# Designing a minibinder against the DUF488 protein of Auritidibacter ignavus

A loop asparagine is the landmark of this site, with both contacting helices of the starting binder reaching toward it and arginines and lysines lying around it. The target is a DUF488 domain-containing protein from Auritidibacter ignavus, possibly a single domain of it, and the binder has 72 residues. All structures and binding outcomes here come from computational prediction, with nothing measured.

Target sequence: MLHSDHGVVGLGYQGLSLDEYVSRVVDAGADIVVDVRLNAISRKPGFSKTRLSAALGHAGVQYEHFRMLGNPKDNRQGFWNPDSFEGVQSRRHFANLLRQDEPWQAVRLIADLARERKVVLLCFEACEEHCHRSIILKSVQELLEGASVISC

Starting binder: QKYPSPRAAAEALVRRALAEKRPRNIDELIDAVLDFLEEDPERYGAEEYQDEIETALEEILEEYREEFEAAQ

Predicted starting complex, target first:
């Protein structure tokens, strides 16, 4: 399968050192990493925003933190049980949050970037289906598929 | 605003986490700090100054990481 010079993909940092994460971002051809965590502070060394942003910058990759795309603390546990009633509710709740004005504006900005650049969405979980980034990715991809006519 | 600066709010978060949760390591300290910030973001001015609070927290928490590692 051929990769485009633009678009959006996700990459979680669970199980990766900072150097390993940056290497994968560069190998993906990323122009920008968009951090979709509610808080850009991590127990994992190097993944709080200042050190992360500096490491990406040394590799020529831009960093932005879109905290309005973060998953509220009380909505995170359901993502670990995707087939459960709680899992379905948590995903629906997050999808509804994305449609609020500020989060949706951020989704549209990511789609705009992705038309000409490779965007990587950052959060913790290695498995995309255990992370709210999966829903953000779906929303961005739907906008890209419908983007042939942009009118307000 | 309860605190005179985002740095002061970050320091208050860390002080509260230390006093109330008695963390044994940096992971527990970070978890407590984030729990308190997420429970009551308005108390710390996070609605307006979240980015500045996070920057200050990163600096303060790195100093504590060094202290916890030195104590082992």
């Amino acid at each position: 399968m051929l990769h485009s010079d633009h678009g959006v993909v996700g990459l979680g940092y669970q199980g990766l050192s900072l150097d390993e994460y940056v290497s994968r971002v560069v190998d993906a051809g990323a122009d920008i990493v968009v951090d979709v965590r509610l808080n850009a502070i991590s127990r994992k060394p190097g993944f709080s925003k200042t050190r992360l942003s500096a490491a990406l910058g040394h590799a020529g990759v831009q960093y932005e933190h879109f905290r309005m795309l973060g998953n509220p603390k009380d909505n995170r546990q359901g993502f670990w049980n995707p087939d459960s009633f709680e899992g379905v509710q948590s995903r629906r709740h997050f999808a509804n949050l994305l449609r609020q004005d500020e989060p949706w504006q951020a989704v549209r900005l990511i789609a705009d970037l992705a038309r000409e650049r490779k965007v990587v969405l950052l959060c913790f979980e290695a498995c995309e289906e255990h992370c709210h980034r999966s829903i953000i990715l779906k929303s961005v991809q739907e906008l890209l598929e419908g983007a042939s006519v942009i009118s307000c | 605003q309860k605190y005179p600066s985002p740095r002061a709010a970050a320091e208050a978060l860390v002080r509260r986490a230390l006093a109330e949760k008695r963390p044994r390591n940096i992971d527990e300290l970070i978890d407590a700090v984030l729990d308190f910030l997420e429970e009551d973001p308005e108390r710390y001015g996070a609605e307006e100054y979240q980015d500045e609070i996070e920057t200050a927290l990163e600096e303060i928490l790195e100093e504590y990481r060094e202290e916890f590692e030195a104590a082992q």

The asparagine is target Asn39. From the binder's second helix, Leu34 and Glu38 meet it, while Asp31 and Asp35 pair with target Arg43 and Lys73. From the third helix, Gln50 and Glu54 also touch it, Glu58 sits against target Thr50, and Arg65 reaches target Pro45. Each mutant is built on, and compared with, the best design so far, called the reference.

## The Arg67, Thr50 and Arg43 patches

With E42A+Q50V+E67L, the predicted verdict for binding is improvement. Only binder position 50 touches the target: glutamine hydrogen-bonds to target Asn39 and leans on Arg67, whereas valine keeps just the Arg67 contact. A small hydrophobic group may suit the arginine's aliphatic stem, but the two remote swaps could also contribute. All three enter the reference.

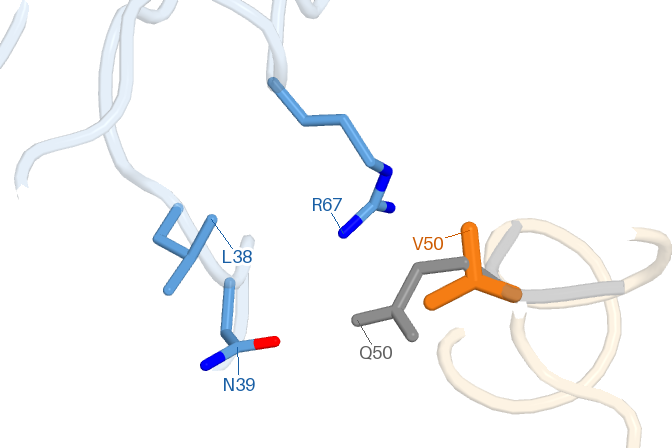
Q50V near target Leu38, Asn39 and Arg67, with the old side chain in gray, the new one in orange and target residues in blue. Each close-up shows one of several predicted models, with close polar atoms joined by dashes; the description keeps to bonds found in a majority of the models.

Between the reference and D31E+E58N+R65Q, the better predicted binder is the reference, by far. The mutant has no reliable placement on the target. In the reference, binder Asp31 pairs with target Arg43, Arg65 rests on Pro45, and Glu58 hydrogen-bonds to the Thr50 side chain and the backbone of Thr50 and Arg51. That backbone lies at the start of a helix, where a negative charge is usually welcome. A shorter, neutral asparagine probably serves it poorly, though any of the swaps could be responsible.

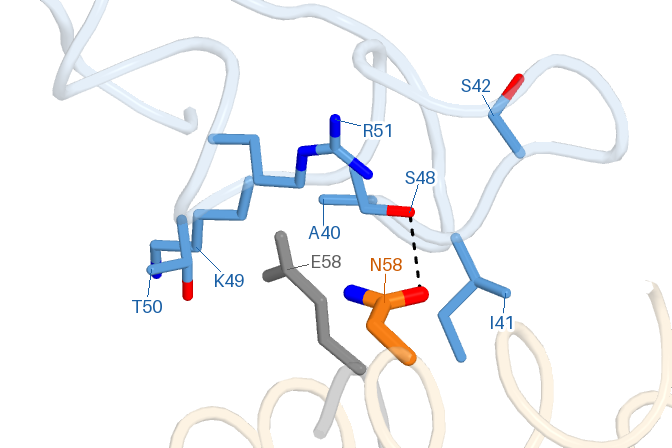
E58N beside target Ser48, Lys49, Thr50 and Arg51.

Versus the reference, D27A is predicted to bind about equally well. Alanine in the binder's second helix touches target Arg43 as the aspartate does, and binder Asp35 gains some contact with target Lys73. The charge at position 27 appears dispensable, perhaps because binder Asp31 already pairs with that arginine. The reference keeps Asp27.

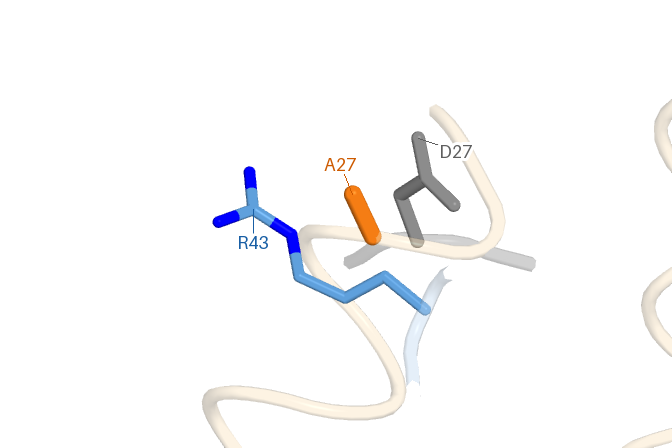
D27A next to target Arg43.

Mutant D27N+V50F+E58D is predicted to be affinity-lowering. Binder Asn27 and Phe50 still touch target Arg43 and Arg67, respectively. Binder Asp58 retains the hydrogen bonds to target Thr50 but loses the one to the Arg51 backbone, as might be expected of a shorter acid. Elsewhere, binder Asp51 loses its salt bridge to target Arg67, while Glu54 gains a hydrogen bond to target His65. Shorter reach at 58 and extra bulk at 50 are both plausible causes.

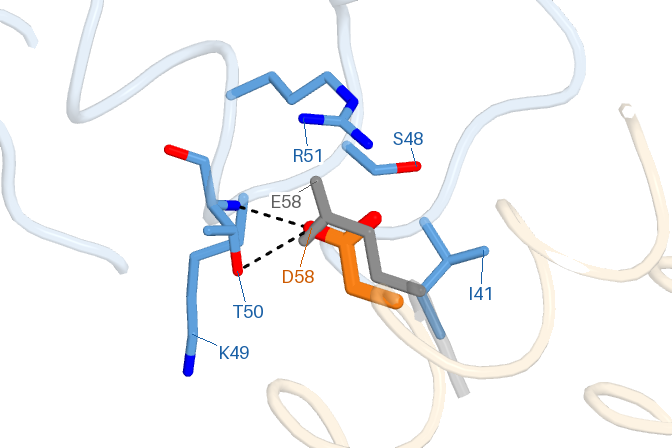
E58D with target Ser48, Thr50 and Arg51.

## The Asn39 loop and its surroundings

Once E38N is introduced, the design is predicted to be a much tighter binder. Glu38, in the binder's second helix, lies against target Leu38 and Asn39, hydrogen-bonds to Asn39 and forms a salt bridge with Arg76. Asparagine keeps only the hydrogen bond. Nearby, binder Thr55 gains a hydrogen bond to target Lys49 as Glu54 loses its salt bridge to that lysine. A compact neutral amide may fit the loop with less crowding and a smaller desolvation cost, although the contacts alone do not explain so large a gain. E38N is carried forward.

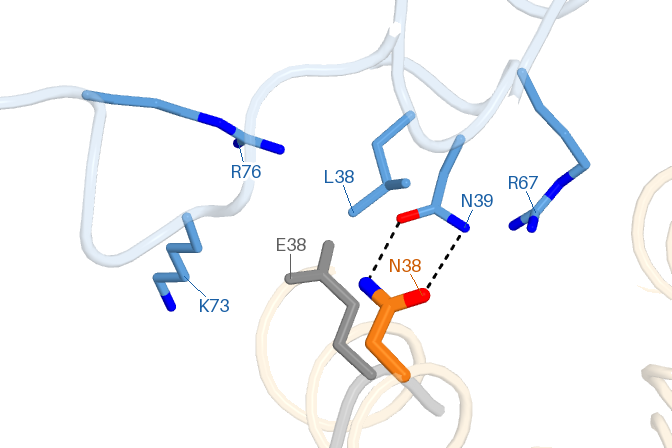
E38N among target Leu38, Asn39, Lys73 and Arg76.

E54Y is expected to lower affinity sharply, and the mutant cannot be placed with confidence. In the reference, Glu54 of the binder's third helix hydrogen-bonds to target Asn39 and the Ala40 backbone, lies against Ile41 and pairs with Arg67. Tyrosine brings a bulky ring and no charge, so it is unlikely to reproduce this network.

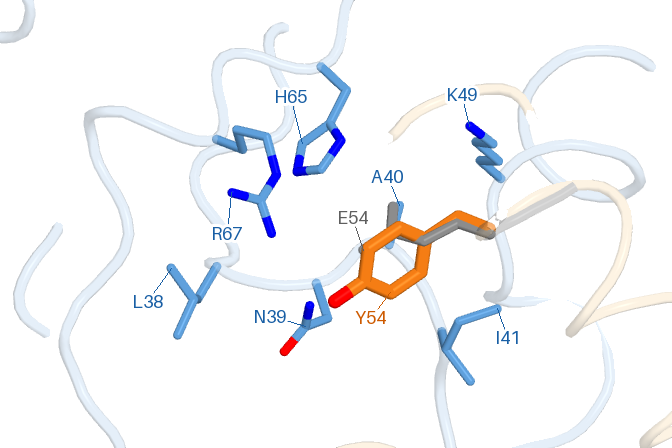
E54Y, overlaid on the reference pose, with target Asn39, Ala40, Ile41 and Arg67.

For D40E+T55V+Y64E, the computed verdict is better binding. Binder positions 40 and 64 have no persistent target contact before or after. At 55, threonine's hydrogen bond to target Lys49 gives way to a valine that only grazes target Thr50, and binder Asp51 also loses its bonds to Lys49. These losses do not account for the gain, which might come from the binder's own fold or its added negative charge. They do suggest that bonding to Lys49 is optional. All three swaps join the reference.

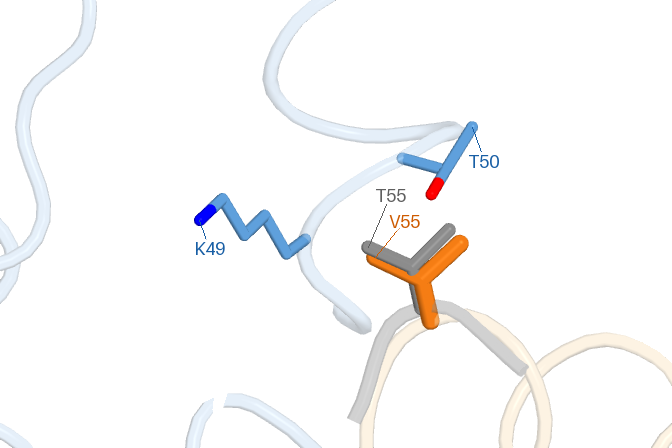
T55V near target Lys49 and Thr50.

Of the reference and I26M+V50Q+E54D, the reference is predicted to be much the stronger binder. Binder position 26 stays off the interface, and the restored Gln50 touches target Arg67 as valine does. Binder Asp54 still reaches the target's Ala40 backbone and Ile41, but loses both the Asn39 hydrogen bond and the Arg67 salt bridge. New contacts from binder Ile30 to target Arg43 and from Asp51 to target Lys49 do not compensate. Charge alone seems insufficient at 54, though undoing Q50V may share the blame.

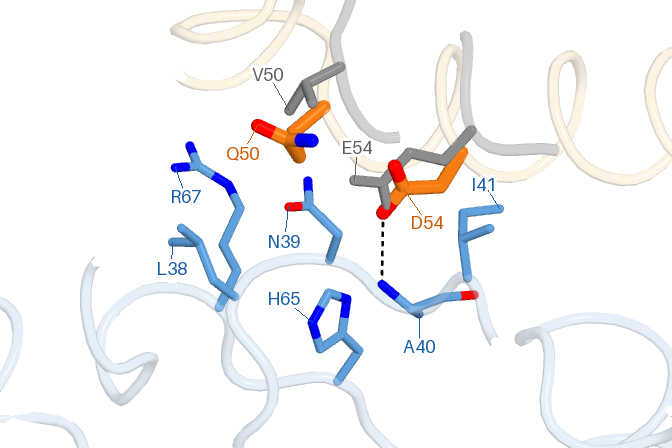
E54D and V50Q with target Asn39, Ala40, Ile41 and Arg67.

Against the reference, D35E+E54I+E62N is modelled as binding far worse, with no dependable pose. Binder Glu62 has no steady contact to lose, and glutamate at 35 preserves the charge that pairs with target Lys73. Isoleucine at 54 is the likeliest cause, since its side chain can neither hydrogen-bond to the target's Asn39 loop nor pair with Arg67.

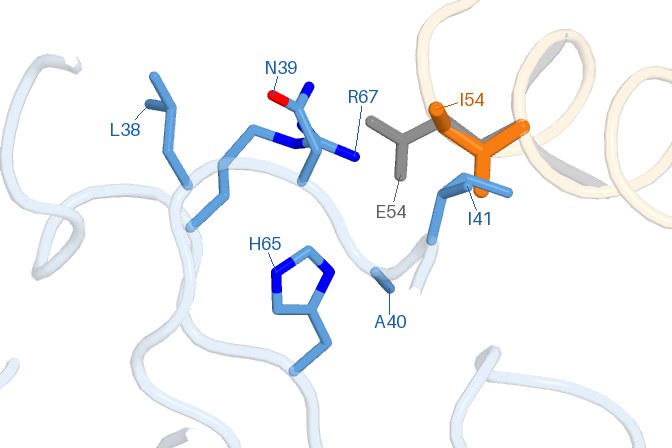
E54I, overlaid on the reference pose, beside target Asn39, Ala40, Ile41 and Arg67.

## The binder loop and the Arg43 to Pro45 edge

Mutant N25S is predicted to be affinity-preserving. The position lies in a binder loop just ahead of the second helix, and neither side chain makes lasting contact with the target. Exchanging one small polar residue for another there seems to matter little, and Asn25 stays.

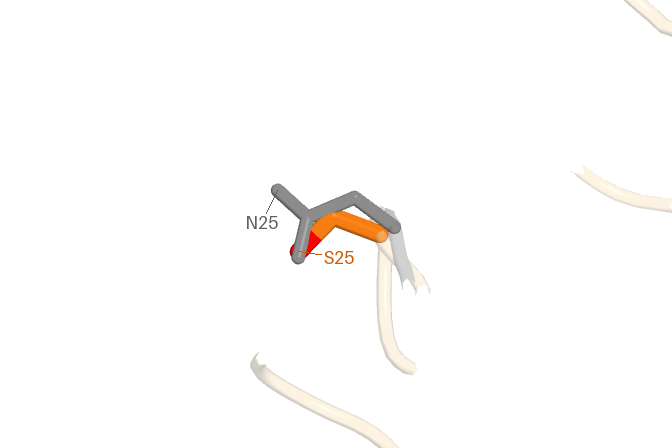
N25S, with no target residue close enough to be drawn.

With D31E+L34H+R65I in place, the design is predicted to be a far weaker binder, and its position on the target becomes uncertain. Histidine puts a polar ring where binder Leu34 covers target Asn39 and Ile41. Glutamate lengthens the partner of target Arg43, and isoleucine cannot make the hydrogen bond that binder Arg65 now donates to the Arg43 backbone. This whole edge is disturbed at once, so no swap can be singled out.

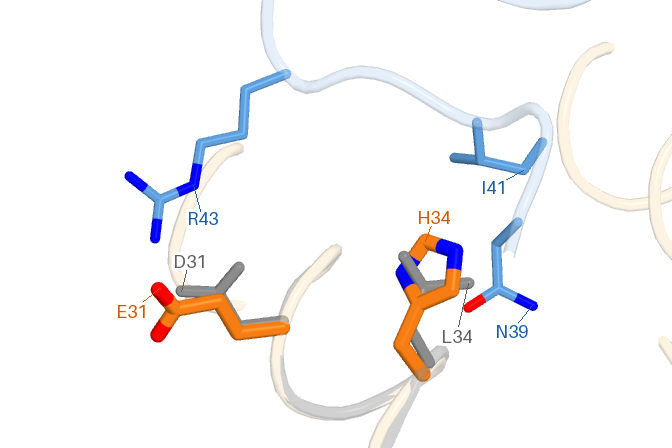
L34H and D31E, overlaid on the reference pose, with target Asn39, Ile41 and Arg43.

R65Y is expected to lower affinity for the target. Arg65, late in the binder's third helix, bonds to the target's Arg43 backbone and lies against Pro45, whereas tyrosine holds no steady contact. Binder Asp27 and Glu62 gain salt bridges to target Arg43 and Arg51, respectively, without making up the deficit. Arginine's long, flexible hydrogen-bond donor appears to suit this loop better than a rigid ring does.

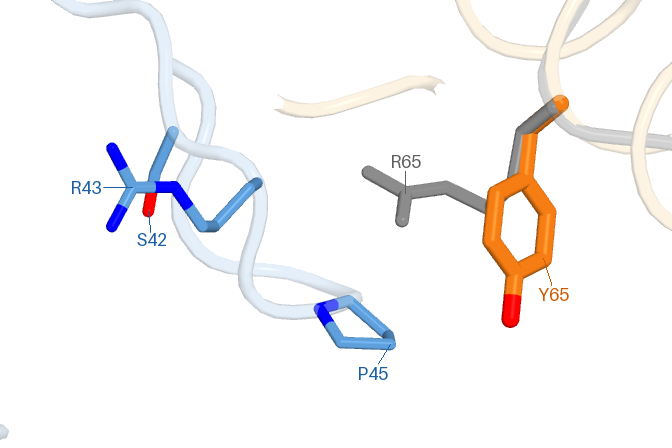
R65Y near target Ser42, Arg43 and Pro45.

## The third helix against Asn39 and Thr50

The predicted verdict on D27Q+V50Q+E54Y is severe impairment, with no credible pose. The swaps alter the binder's contacts with target Arg43, Arg67 and the Asn39 loop. Position 27 has already tolerated alanine, while E54Y alone has a similarly large effect. Losing the Glu54 network is therefore probably explanation enough.

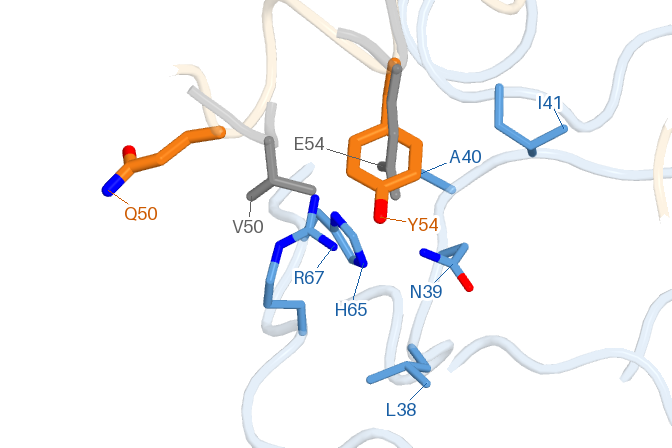
E54Y and V50Q, overlaid on the reference pose, with target Asn39, Ala40 and Arg67.

Between the reference and E58M, the prediction strongly favors the reference, and the mutant finds no well-defined placement. Methionine is long enough to span the gap, but it lacks the carboxylate with which binder Glu58 engages target Thr50 and the Arg51 backbone. This single swap suggests that filling the space is not enough. Taken with the aspartate and asparagine mutants, it points to a need for both reach and a charged hydrogen-bond acceptor.

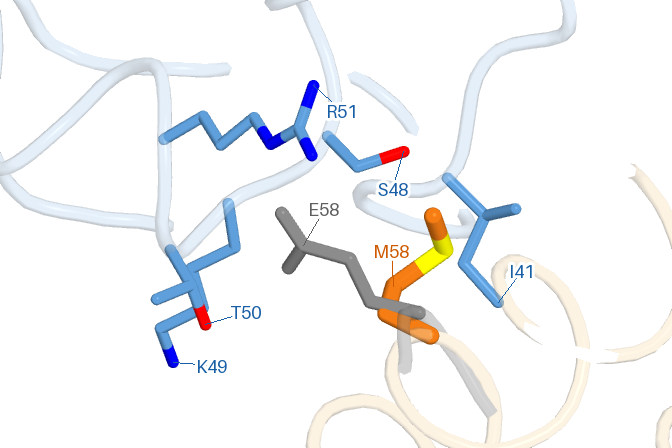
E58M beside target Ser48, Thr50 and Arg51.

Compared with the reference, L37V+E54V+R65V is predicted to bind far worse and yields no trustworthy complex. Binder Leu37 only brushes target Asn39, but the other swaps remove the polar groups of binder Glu54 and Arg65, each of which bonds to target backbone. Valine can replace neither, and several β-branched residues may also strain the binder's helices.

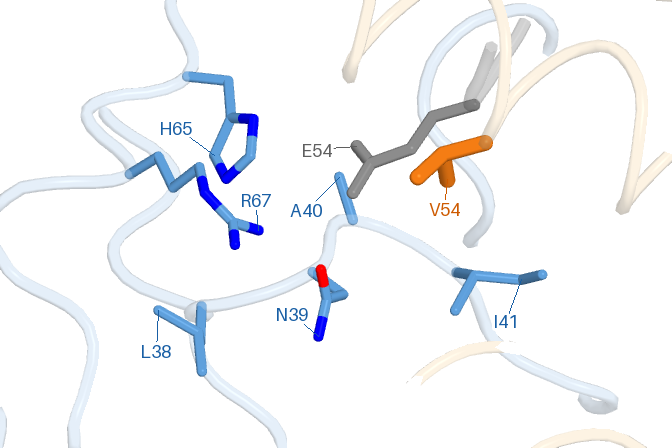
E54V with target Asn39, Ala40, Ile41 and Arg67.

E54Y, now made on the reference carrying D40E+T55V+Y64E, is predicted to be strongly affinity-lowering, again without a reliable pose. Binder Glu54 has the same ties to target Asn39, Ala40, Ile41 and Arg67 as before, and the intervening swaps do not appear to reduce the design's dependence on them.

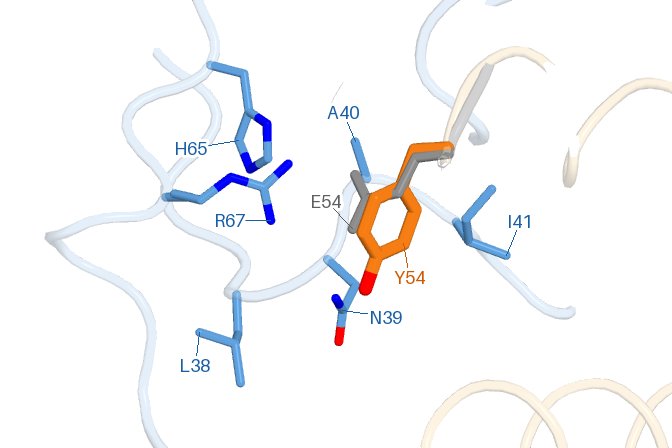
E54Y, overlaid on the reference pose, among target Leu38, Asn39, His65 and Arg67.

Once E54K+E58D+L61I is introduced, the design is expected to bind far more weakly, and no convincing pose emerges. Binder Leu61 makes only marginal contact with target Ile41. Lysine at 54 would put a positive charge beside target Arg67, while aspartate at 58 shortens the reach toward target Arg51. An earlier mutant with Asp58 stays in place, so the charge reversal is the stronger suspect.

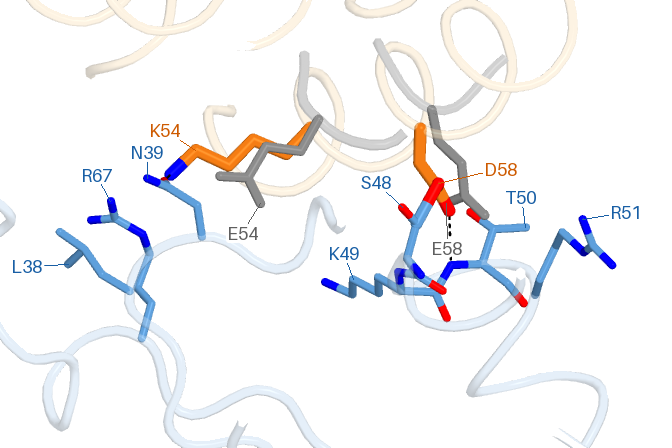
E54K and E58D with target Asn39, Thr50, Arg51 and Arg67.

## What the target wants from a binder

The best design carries E38N+D40E+E42A+Q50V+T55V+Y64E+E67L. It is predicted to bind far better than the starting binder, with a confidently modelled interface.

Final binder: QKYPSPRAAAEALVRRALAEKRPRNIDELIDAVLDFLNEEPARYGAEEYVDEIEVALEEILEEERELFEAAQ

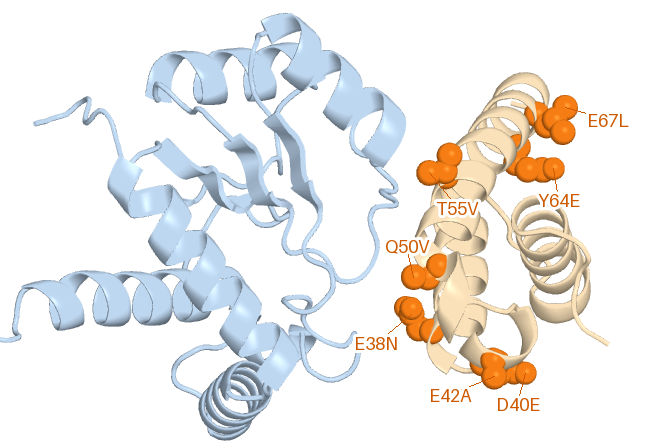
The final complex, with the target in pale blue, the binder in pale orange and side chains that differ from the start as orange spheres.

Above all, the predictions favor two glutamates on the binder's third helix. Glu54 links target Asn39, the Ala40 backbone and Arg67, and Glu58 meets the helix start at target Thr50 and Arg51. Both appear to need their length as well as their charge. They also favor a small neutral amide at binder position 38, facing target Asn39, and an arginine at 65 to reach the target's Arg43 backbone and Pro45.

Binder Val50 against target Arg67 and Val55 near target Thr50 are reasonable choices, though neither is tested alone. Binder Leu34 over target Ile41, and Asp31 and Asp35 opposite target Arg43 and Lys73, are best retained, with the caveat that they change only alongside other interface swaps. Binder positions 25 and 27 show room for variation.

The predictions argue against aromatic, aliphatic, shortened or positive side chains at binder position 54, against shortening or neutralizing 58, and against a ring at 65. They give little reason to chase every available salt bridge: the design improves while giving up those to target Arg76 and Lys49, and keeps its side-chain hydrogen bonds to the target's backbone.